# Shaping a nanobody against a halobacterial protein

The starting design is a 118-residue nanobody that rests its three CDR loops and part of its framework against a Halobacteria protein of the polyketide cyclase / dehydrase and lipid transport family.

Target sequence: MHTVSSTRTIDTPVATVWNTIDDFGNVYRFHPDLEHSENINDAVTGEGAQRQCDFYDGGTIREEVVESVPEQRQVTNVFDLGSFPLKEMVGGFDLKPLDENSTEVTFTMSFVPKYGPVGWLMAKVMMNGQFRDIAEGILAGLDTHLQTGEVVGPDGNPEMEDAAPSARAA

Starting binder: QVQLQESGGGLVQPGGSLRLSCIASGRTVKRYSPGWFRQVPGKERTFVSGIGGRGNDSYYVNSVKGRFTISRDRAKNTVYLQMNSLKPEDTAVYYCAATSLSQAAVYWGQGTQVTVSS

The predicted pose of the binder on its target:
């Protein structure tokens, strides 16, 4: 079991931060690695809500909220890891109000590697570093989204002209 | 897919410095996480250093921490490895890599030789 976490202070009231995270199917709006996301069952918020997330590099996961404490904590379990070289992956937000207009947000990822040829190449230091980068990117994207109201693109910058991401050749 | 070309290797004395470059081209180059690996003849490639897809974090194997620095120029699609305080045990072929966690994929360059010898 490997765990990485990142913490960021966001100049946004805890209720507003929470409402953005709790809008489960719309995570692509702030997660810079996601091209698209959508709800996949009738529960669109709270425990039991499920979503599919589509990454810019072509990967896909499906995940479920397994813990939801309003304005405090959301934990998601990735029950369909797609092509990730993992046996398990769990993500979690923890929110701590610092004052009426500021929230300390911690994002934690826990994962169990699947040891195959690619898993060995990516394991240990490399995988922890990449997931820490993902965690930091999620928090920076959330901050940008909350400050601008815009969907965050793959560079972590707002995509001002589209409500949904568009594929572009590199 | 992604094409990678390393440069900047060579012969250097112990304690010296080299800067490796890796130019990336092809489809979706900005969506992959770049890194450096090295290989001593007769051994497997081993991880040296990596940088996140957005360039927010860098990570290193313990034997190079404080001596090597990875950096990125997104406008040029180029990744650098600044290697300082080089030791004979750093002698290897250095490979640029592009990795995708979500697809469990690694793309490789052709390699550049680094030799540290007096």
């Amino acid at each position: 079991m490997h765990t990485v976490s990142s913490t960021r202070t966001i100049d946004t009231p805890v209720a507003t931060v929470w409402n953005t995270i709790d809008d489960f199917g719309n995570v692509y709006r702030f997660h810079p690695d996601l091209e698209h996301s959508e709800n996949i069952n009738d529960a669109v918020t709270g425990e039991g809500a499920q979503r599919q997330c589509d990454f810019y590099d072509g990967g896909t996961i499906r995940e479920e909220v397994v813990e939801s404490v309003p304005e405090q904590r959301q934990v998601t379990n990735v029950f369909d890891l797609g092509s990730f070289p993992l046996k398990e992956m769990v993500g979690g937000f923890d929110l701590k109000p610092l004052d009426e207009n500021s929230t300390e947000v911690t994002f934690t990822m826990s994962f169990v590697p699947k040891y195959g040829p690619v898993g060995w190449l990516m394991a240990k230091v490399m995988m922890n570093g990449q997931f820490r980068d993902i965690a930091e990117g999620i928090l920076a994207g959330l901050d940008t989204h909350l400050q601008t109201g815009e969907v965050v693109g793959p560079d972590g910058n707002p995509e001002m002209e589209d409500a949904a991401p568009s594929a572009r050749a590199a | 897919q992604v094409q990678l070309q390393e440069s900047g290797g060579g012969l250097v004395q112990p304690g010296g410095s080299l800067r490796l470059s890796c130019i990336a081209s092809g489809r979706t180059v900005k969506r992959y996480s770049p890194g450096w690996f090295r290989q001593v003849p007769g051994k497997e490639r081993t991880f040296v250093s990596g940088i996140g897809g957005r360039g927010n974090d860098s990570y290193y194997v313990n034997s190079v921490k404080g001596r090597f620095t990875i950096s990125r120029d997104r406008a040029k699609n180029t990744v650098y490895l600044q290697m300082n305080s080089l030791k004979p045990e750093d002698t290897a072929v250095y490979y640029c890599a592009a990795t995708s966690l979500s697809q469990a994929a690694v793309y490789w360059g052709q390699g550049t030789q680094v030799t540290v010898s007096s």

Numbering runs sequentially along each chain, without an antibody scheme. CDR1 touches target Tyr56 and Gln130, CDR2 meets the helix carrying target Asp133, and CDR3 reaches target Asp57 and a hydrophobic patch around Phe84. Nothing here was measured: all structures and effects on binding are computed.

Each round modifies the baseline, the best design so far.

## Round 1

What would you expect from Gly52→Asn, Leu101→Gln, Ser102→Trp and Ala105→Lys in the binder? Expect much weaker binding, so the baseline stays.

No reliable pose emerges. Originally, binder Leu101 sits among target phenylalanines and methionines, and binder Ser102 hydrogen-bonds to target Asp57. Making one polar and the other bulky may spoil that fit, though no substitution is isolated.

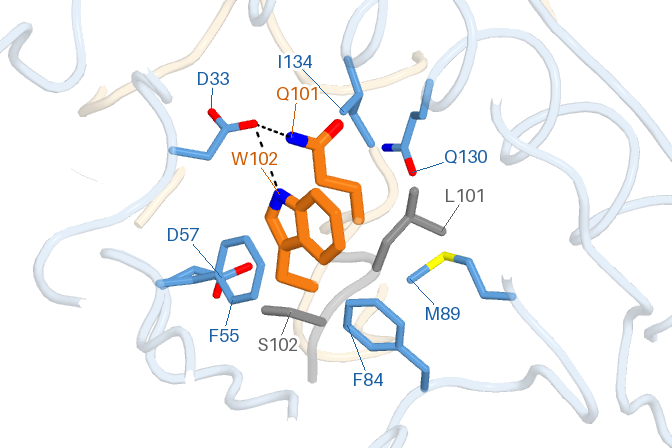
Ser102→Trp and Leu101→Gln near target Asp57 and Phe84, with old side chains gray, new ones orange and target residues blue. Dashes in these pictures mark polar contacts in a single prediction; a bond that most other predictions lack is treated as absent in the text.

## Round 2

What's the verdict on Asn56→Arg with Ala104→Asn? Very unfavourable: predicted binding falls sharply, and the pair is dropped.

In the baseline, binder Asn56 grazes target Asp133 and binder Ala104 rests on target Pro85. The variant cannot be placed confidently, so contacts do not explain the loss.

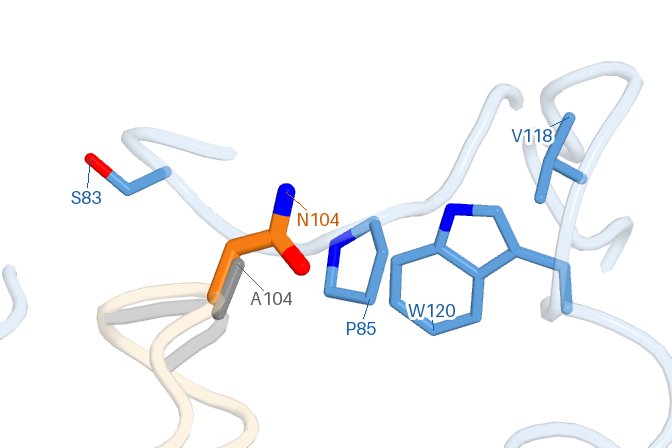
Ala104→Asn near target Ser83, Pro85 and Trp120.

## Round 3

Could Gly52→Thr with Ala104→Asn give a tighter hold? Yes, a tighter hold is predicted, and both enter the baseline.

Where glycine only brushed target Asp133, binder Thr52 lies against target Gly129 and Asp133, plausibly filling a gap. Binder position 104 still touches target Pro85. The pose also shifts, so credit cannot be assigned.

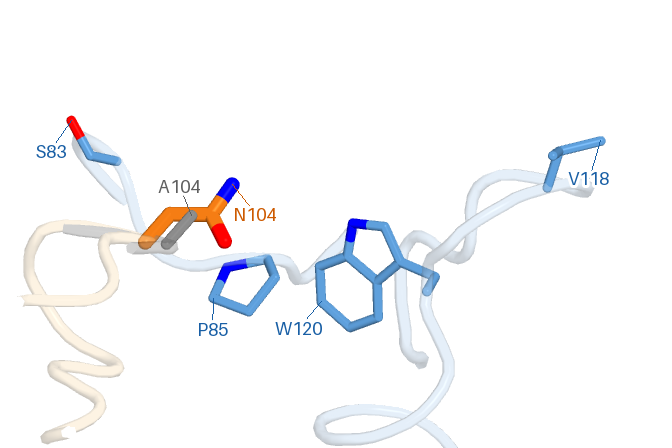
Ala104→Asn beside target Pro85, Val118 and Trp120.

## Round 4

Would Gly35→Leu with Gln103→Leu bind better or worse than the baseline? Neither; predicted binding is about the same, and the baseline stands.

Binder Leu35 reaches target Met126, while position 103 loses its hydrogen bonds to the backbone of target Asp57 and Gly58. Gain and loss may cancel.

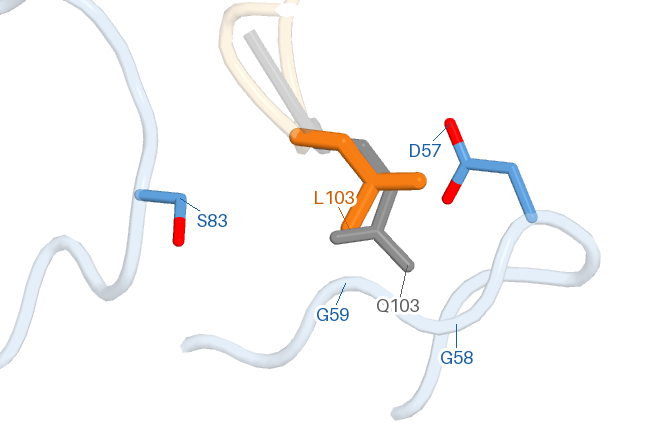
Gln103→Leu near target Asp57 and Gly58.

## Round 5

Do Thr99→Ile and Ser102→Leu impair binding? Yes, modelled binding is impaired, and neither is kept.

As the pose shifts, binder position 99 moves from target Met122 to Met126 and Gln130. Binder Leu102 still touches target Phe55 and Phe84 but lacks the hydroxyl that bonded to target Asp57, a plausible cost.

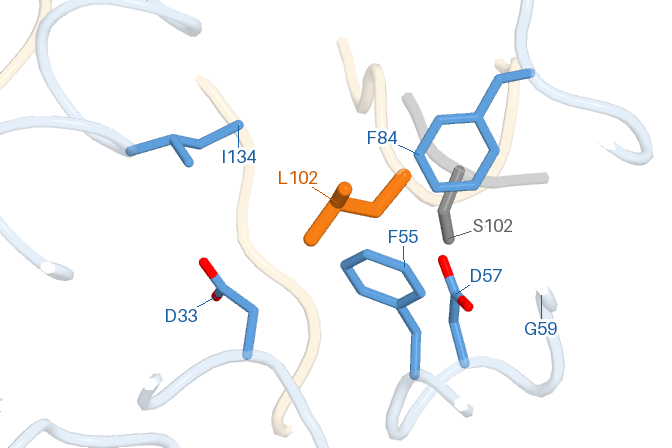
Ser102→Leu near target Phe55, Asp57 and Phe84.

## Round 6

If the binder carried Thr52→Ser and Tyr59→Glu, would binding strengthen? No, it is predicted to weaken, so the baseline remains.

Binder Ser52, a methyl group smaller, loses target Gly129, and binder Glu59 loses target Met126. A carboxylate probably suits that greasy stretch of helix less than an aromatic ring does.

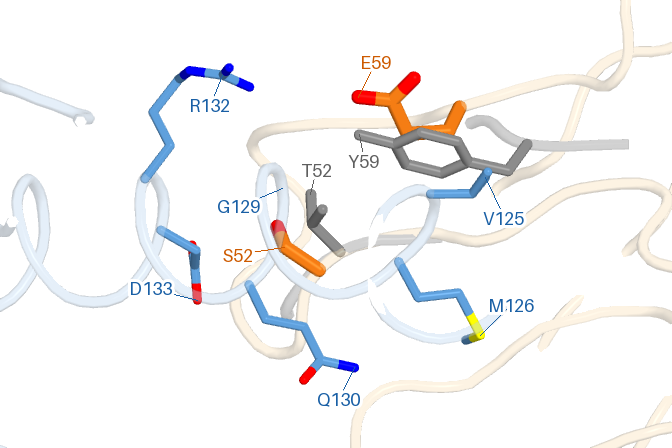
Thr52→Ser and Tyr59→Glu near target Val125, Met126 and Gly129.

## Round 7

What would you expect from Tyr32→Asp, Ile51→Phe, Arg54→Lys and Ser102→Val? Expect far weaker binding; all are discarded.

With no trustworthy pose, the reasons are guesses. Binder Asp32 could be repelled by target Asp57, which the tyrosine touched, and binder Val102 cannot reproduce serine's hydrogen bond to that same acid.

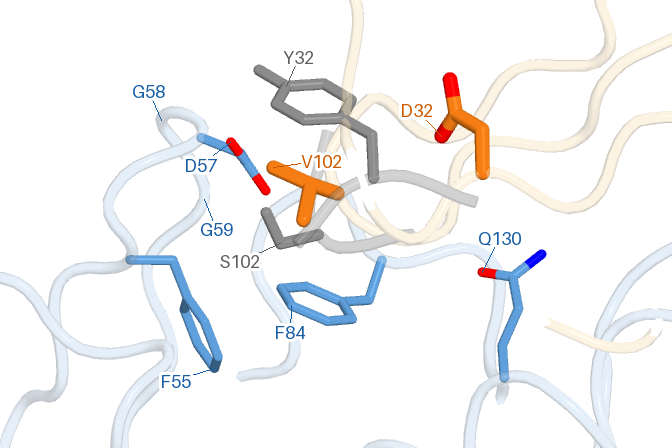
Ser102→Val and Tyr32→Asp near target Phe55, Asp57 and Phe84.

## Round 8

What's the verdict on Arg54→Ser? Neutral: computed binding hardly changes, and arginine stays.

Binder Ser54 trades packing against target Asp133 and Gly137 for a side-chain hydrogen bond to that aspartate. The backbone bond to it survives, suggesting that the long, charged side chain is dispensable.

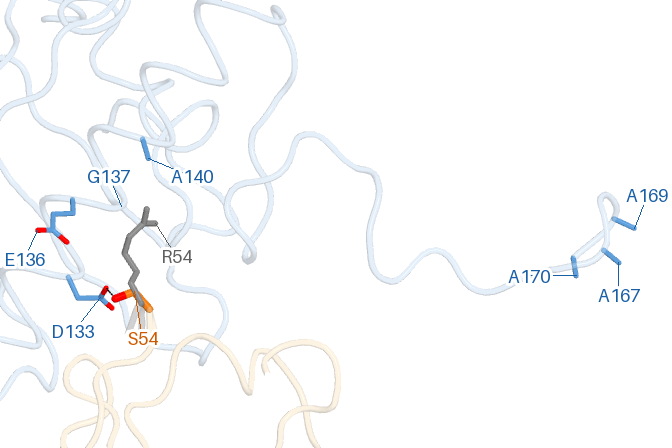
Arg54→Ser near target Asp133, Glu136 and Gly137.

## Round 9

Could Gly53→Ser tighten the hold? Yes, the modelled hold is tighter, making this the baseline.

Glycine scarcely met target Asp133, whereas binder Ser53 makes backbone hydrogen bonds to target Gln130 and Asp133. The pose adjusts, and binder Thr52 also bonds to that aspartate. This lone substitution earns the credit, perhaps by settling CDR2 against the helix.

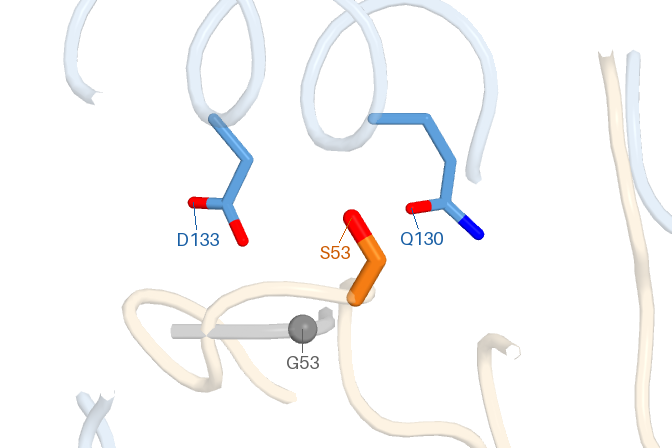
Gly53→Ser near target Gln130 and Asp133.

## Round 10

Would a variant with Thr28→Ala, Tyr32→Met, Asn56→Arg and Thr99→Leu bind better or worse? Better, by prediction, and all are carried forward.

Binder Arg56 replaces asparagine's hydrogen bonds with salt bridges to target Glu136 and Glu161, and binder Leu99 gains packing against target Met122 and Ala123. Binder Ala28 reaches target Asp57 as binder position 32 eases away from it. Matching charge and adding hydrophobic contact may both help.

Binder Arg56 and Asn104 fared badly together in round 2, so their effect appears to depend on the surrounding sequence.

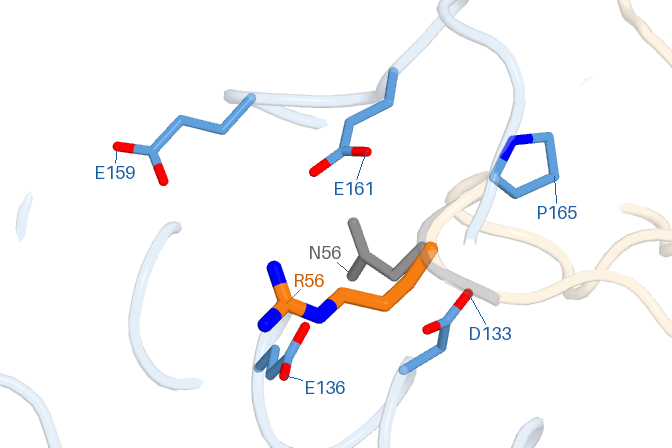
Asn56→Arg near target Asp133, Glu136 and Glu161.

## Round 11

Do Leu99→Ile and Leu101→Lys impair binding? Yes, predicted binding suffers, so both leucines stay.

Binder Ile99 keeps target Met122 but exchanges Ala123 for Val118. Binder Lys101 loses target Pro85 and Phe131 and brings a charge beside target Phe84 and Ile134, where shedding water is probably costly.

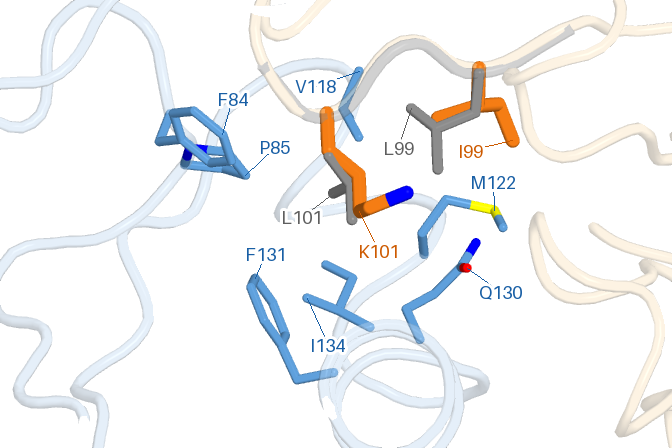
Leu101→Lys and Leu99→Ile near target Phe84, Met122 and Phe131.

## Round 12

If the binder carried Ser33→Pro and Pro34→Met, would binding strengthen? Yes, it is predicted to, and both join the baseline.

Binder Pro33 leans on target Gln130 instead of hydrogen-bonding to it, while position 34 remains marginal. The pose shifts, bringing binder Arg31 against target Asp33 and binder Ser102 against target Gly59, although some framework packing goes. Moving the rigid proline may reshape CDR1.

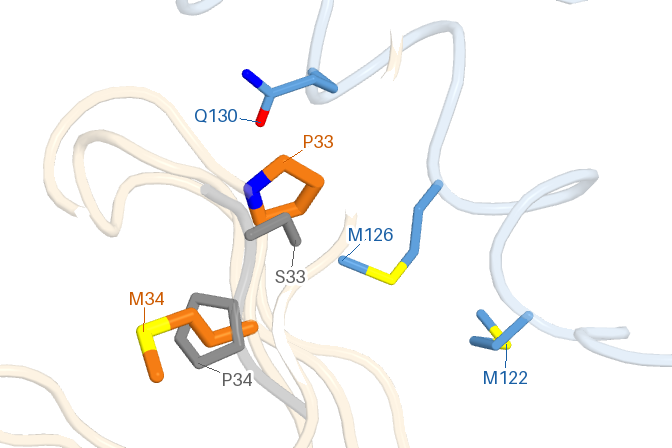
Ser33→Pro and Pro34→Met near target Met122, Met126 and Gln130.

## Round 13

What would you expect from Arg27→Lys, Lys30→Phe, Asp57→Asn and Tyr59→Met in the binder? Expect weaker binding; none is kept.

Binder Lys27 preserves a salt bridge to target Glu35, and position 30 moves from target Gly156 to Asp155. Likelier costs are binder Asn57 giving up the salt bridge to target Arg132 and binder Met59 losing target Met126.

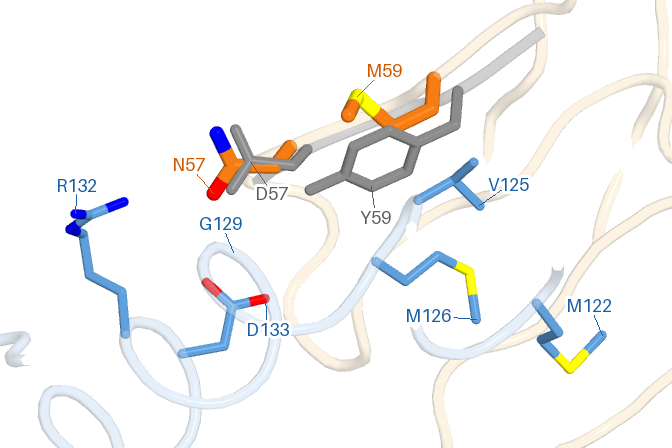
Binder Tyr59→Met and Asp57→Asn near target Val125, Met126 and Arg132.

## Round 14

What's the verdict on Lys30→Gln with Arg56→His? Neutral in the prediction, leaving the baseline in place.

Binder Gln30 largely lets go of target Gly156. Binder His56 replaces the salt bridge to target Glu136 with hydrogen bonds to target Asp133 and Glu136, which may compensate.

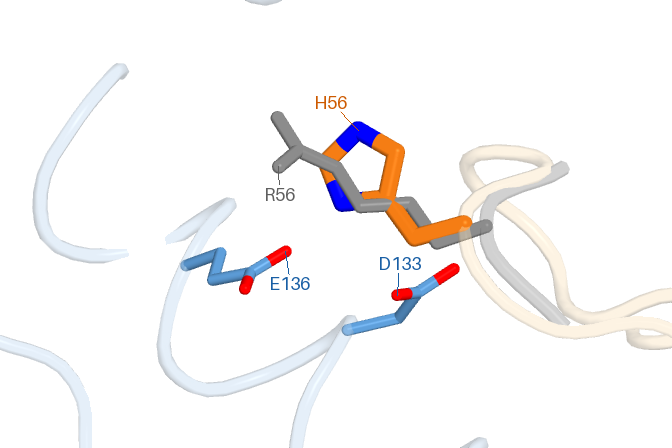
Arg56→His near target Asp133 and Glu136.

## Round 15

Could Asn104→Lys give a tighter hold? No, the computed hold stays similar, and asparagine remains.

Binder Lys104 leaves target Pro85 for Ser83 and Trp120. Extra packing elsewhere brings no evident benefit, and the position seems to accommodate either side chain.

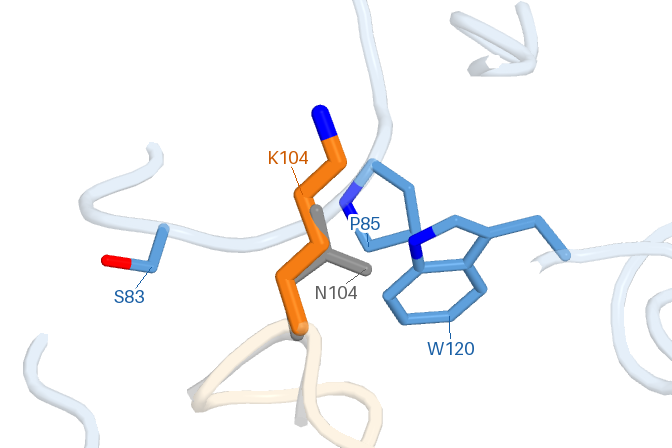
Asn104→Lys near target Ser83, Pro85 and Trp120.

## Round 16

Would Ile51→Thr with Arg54→Lys bind better or worse? Neither, as modelled, so the baseline holds.

Binder position 51 stays peripheral. Binder Lys54 retains the backbone bond to target Asp133 and adds salt bridges to target Glu136 and Glu161. Packing lost elsewhere may offset these.

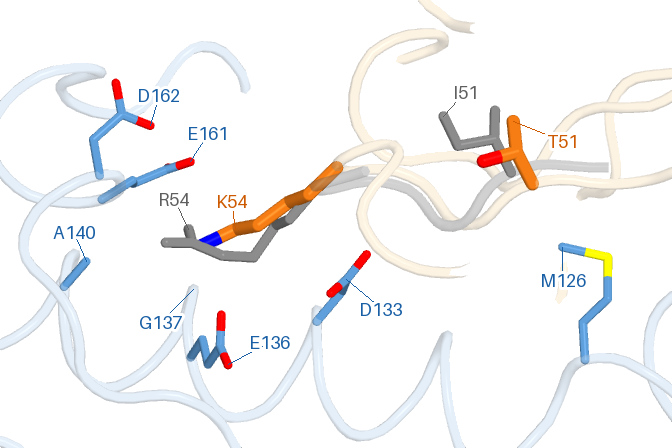
Arg54→Lys and Ile51→Thr near target Met126, Asp133, Glu136 and Glu161.

## Round 17

Does Ser53→Ile impair binding? Yes, predicted binding weakens, and serine is retained.

Binder Ile53 keeps the backbone hydrogen bond to target Gln130 but replaces the side-chain bond with packing. Since serine also outperforms glycine, a small polar group appears to fit best.

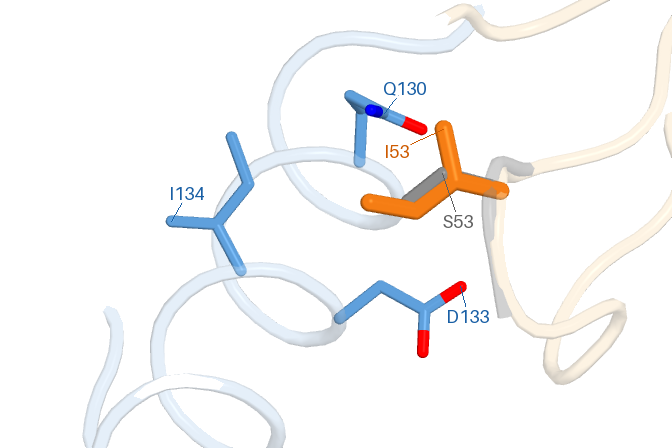
Ser53→Ile near target Gln130, Asp133 and Ile134.

## The resulting design

The best design comes from round 12 and is predicted to bind far better than the start. It carries Thr28→Ala, Tyr32→Met, Ser33→Pro, Pro34→Met, Gly52→Thr, Gly53→Ser, Asn56→Arg, Thr99→Leu and Ala104→Asn.

Final binder: QVQLQESGGGLVQPGGSLRLSCIASGRAVKRMPMGWFRQVPGKERTFVSGITSRGRDSYYVNSVKGRFTISRDRAKNTVYLQMNSLKPEDTAVYYCAALSLSQNAVYWGQGTQVTVSS

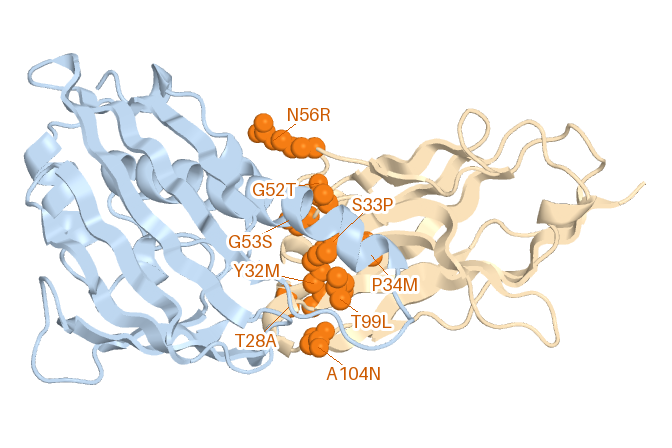
The final complex, with the target pale blue, the binder pale orange and side chains differing from the start as orange spheres.

## What this target wants

Along the target helix at Gly129, Gln130 and Asp133, the predictions favor small hydroxyl-bearing residues: binder Thr52 and especially Ser53, whose benefit is isolated. They also favor keeping binder Tyr59 against target Val125 and Met126, and binder Asp57 opposite target Arg132, though that evidence comes from combined substitutions.

In CDR3, the favored designs keep hydrophobic Leu101 on target Phe84 and Pro85, and small, polar Ser102 bonded to target Asp57. In CDR1, they carry Pro33 and Met34 as a pair. Binder positions 54, 56 and 104 tolerate different polar side chains, and extra salt bridges do not guarantee a predicted gain.

The predictions argue against hydrophobic bulk at binder position 53. More tentatively, they discourage polar or charged residues at 101, losing the hydroxyl at 102, and removing the aromatic ring at 59.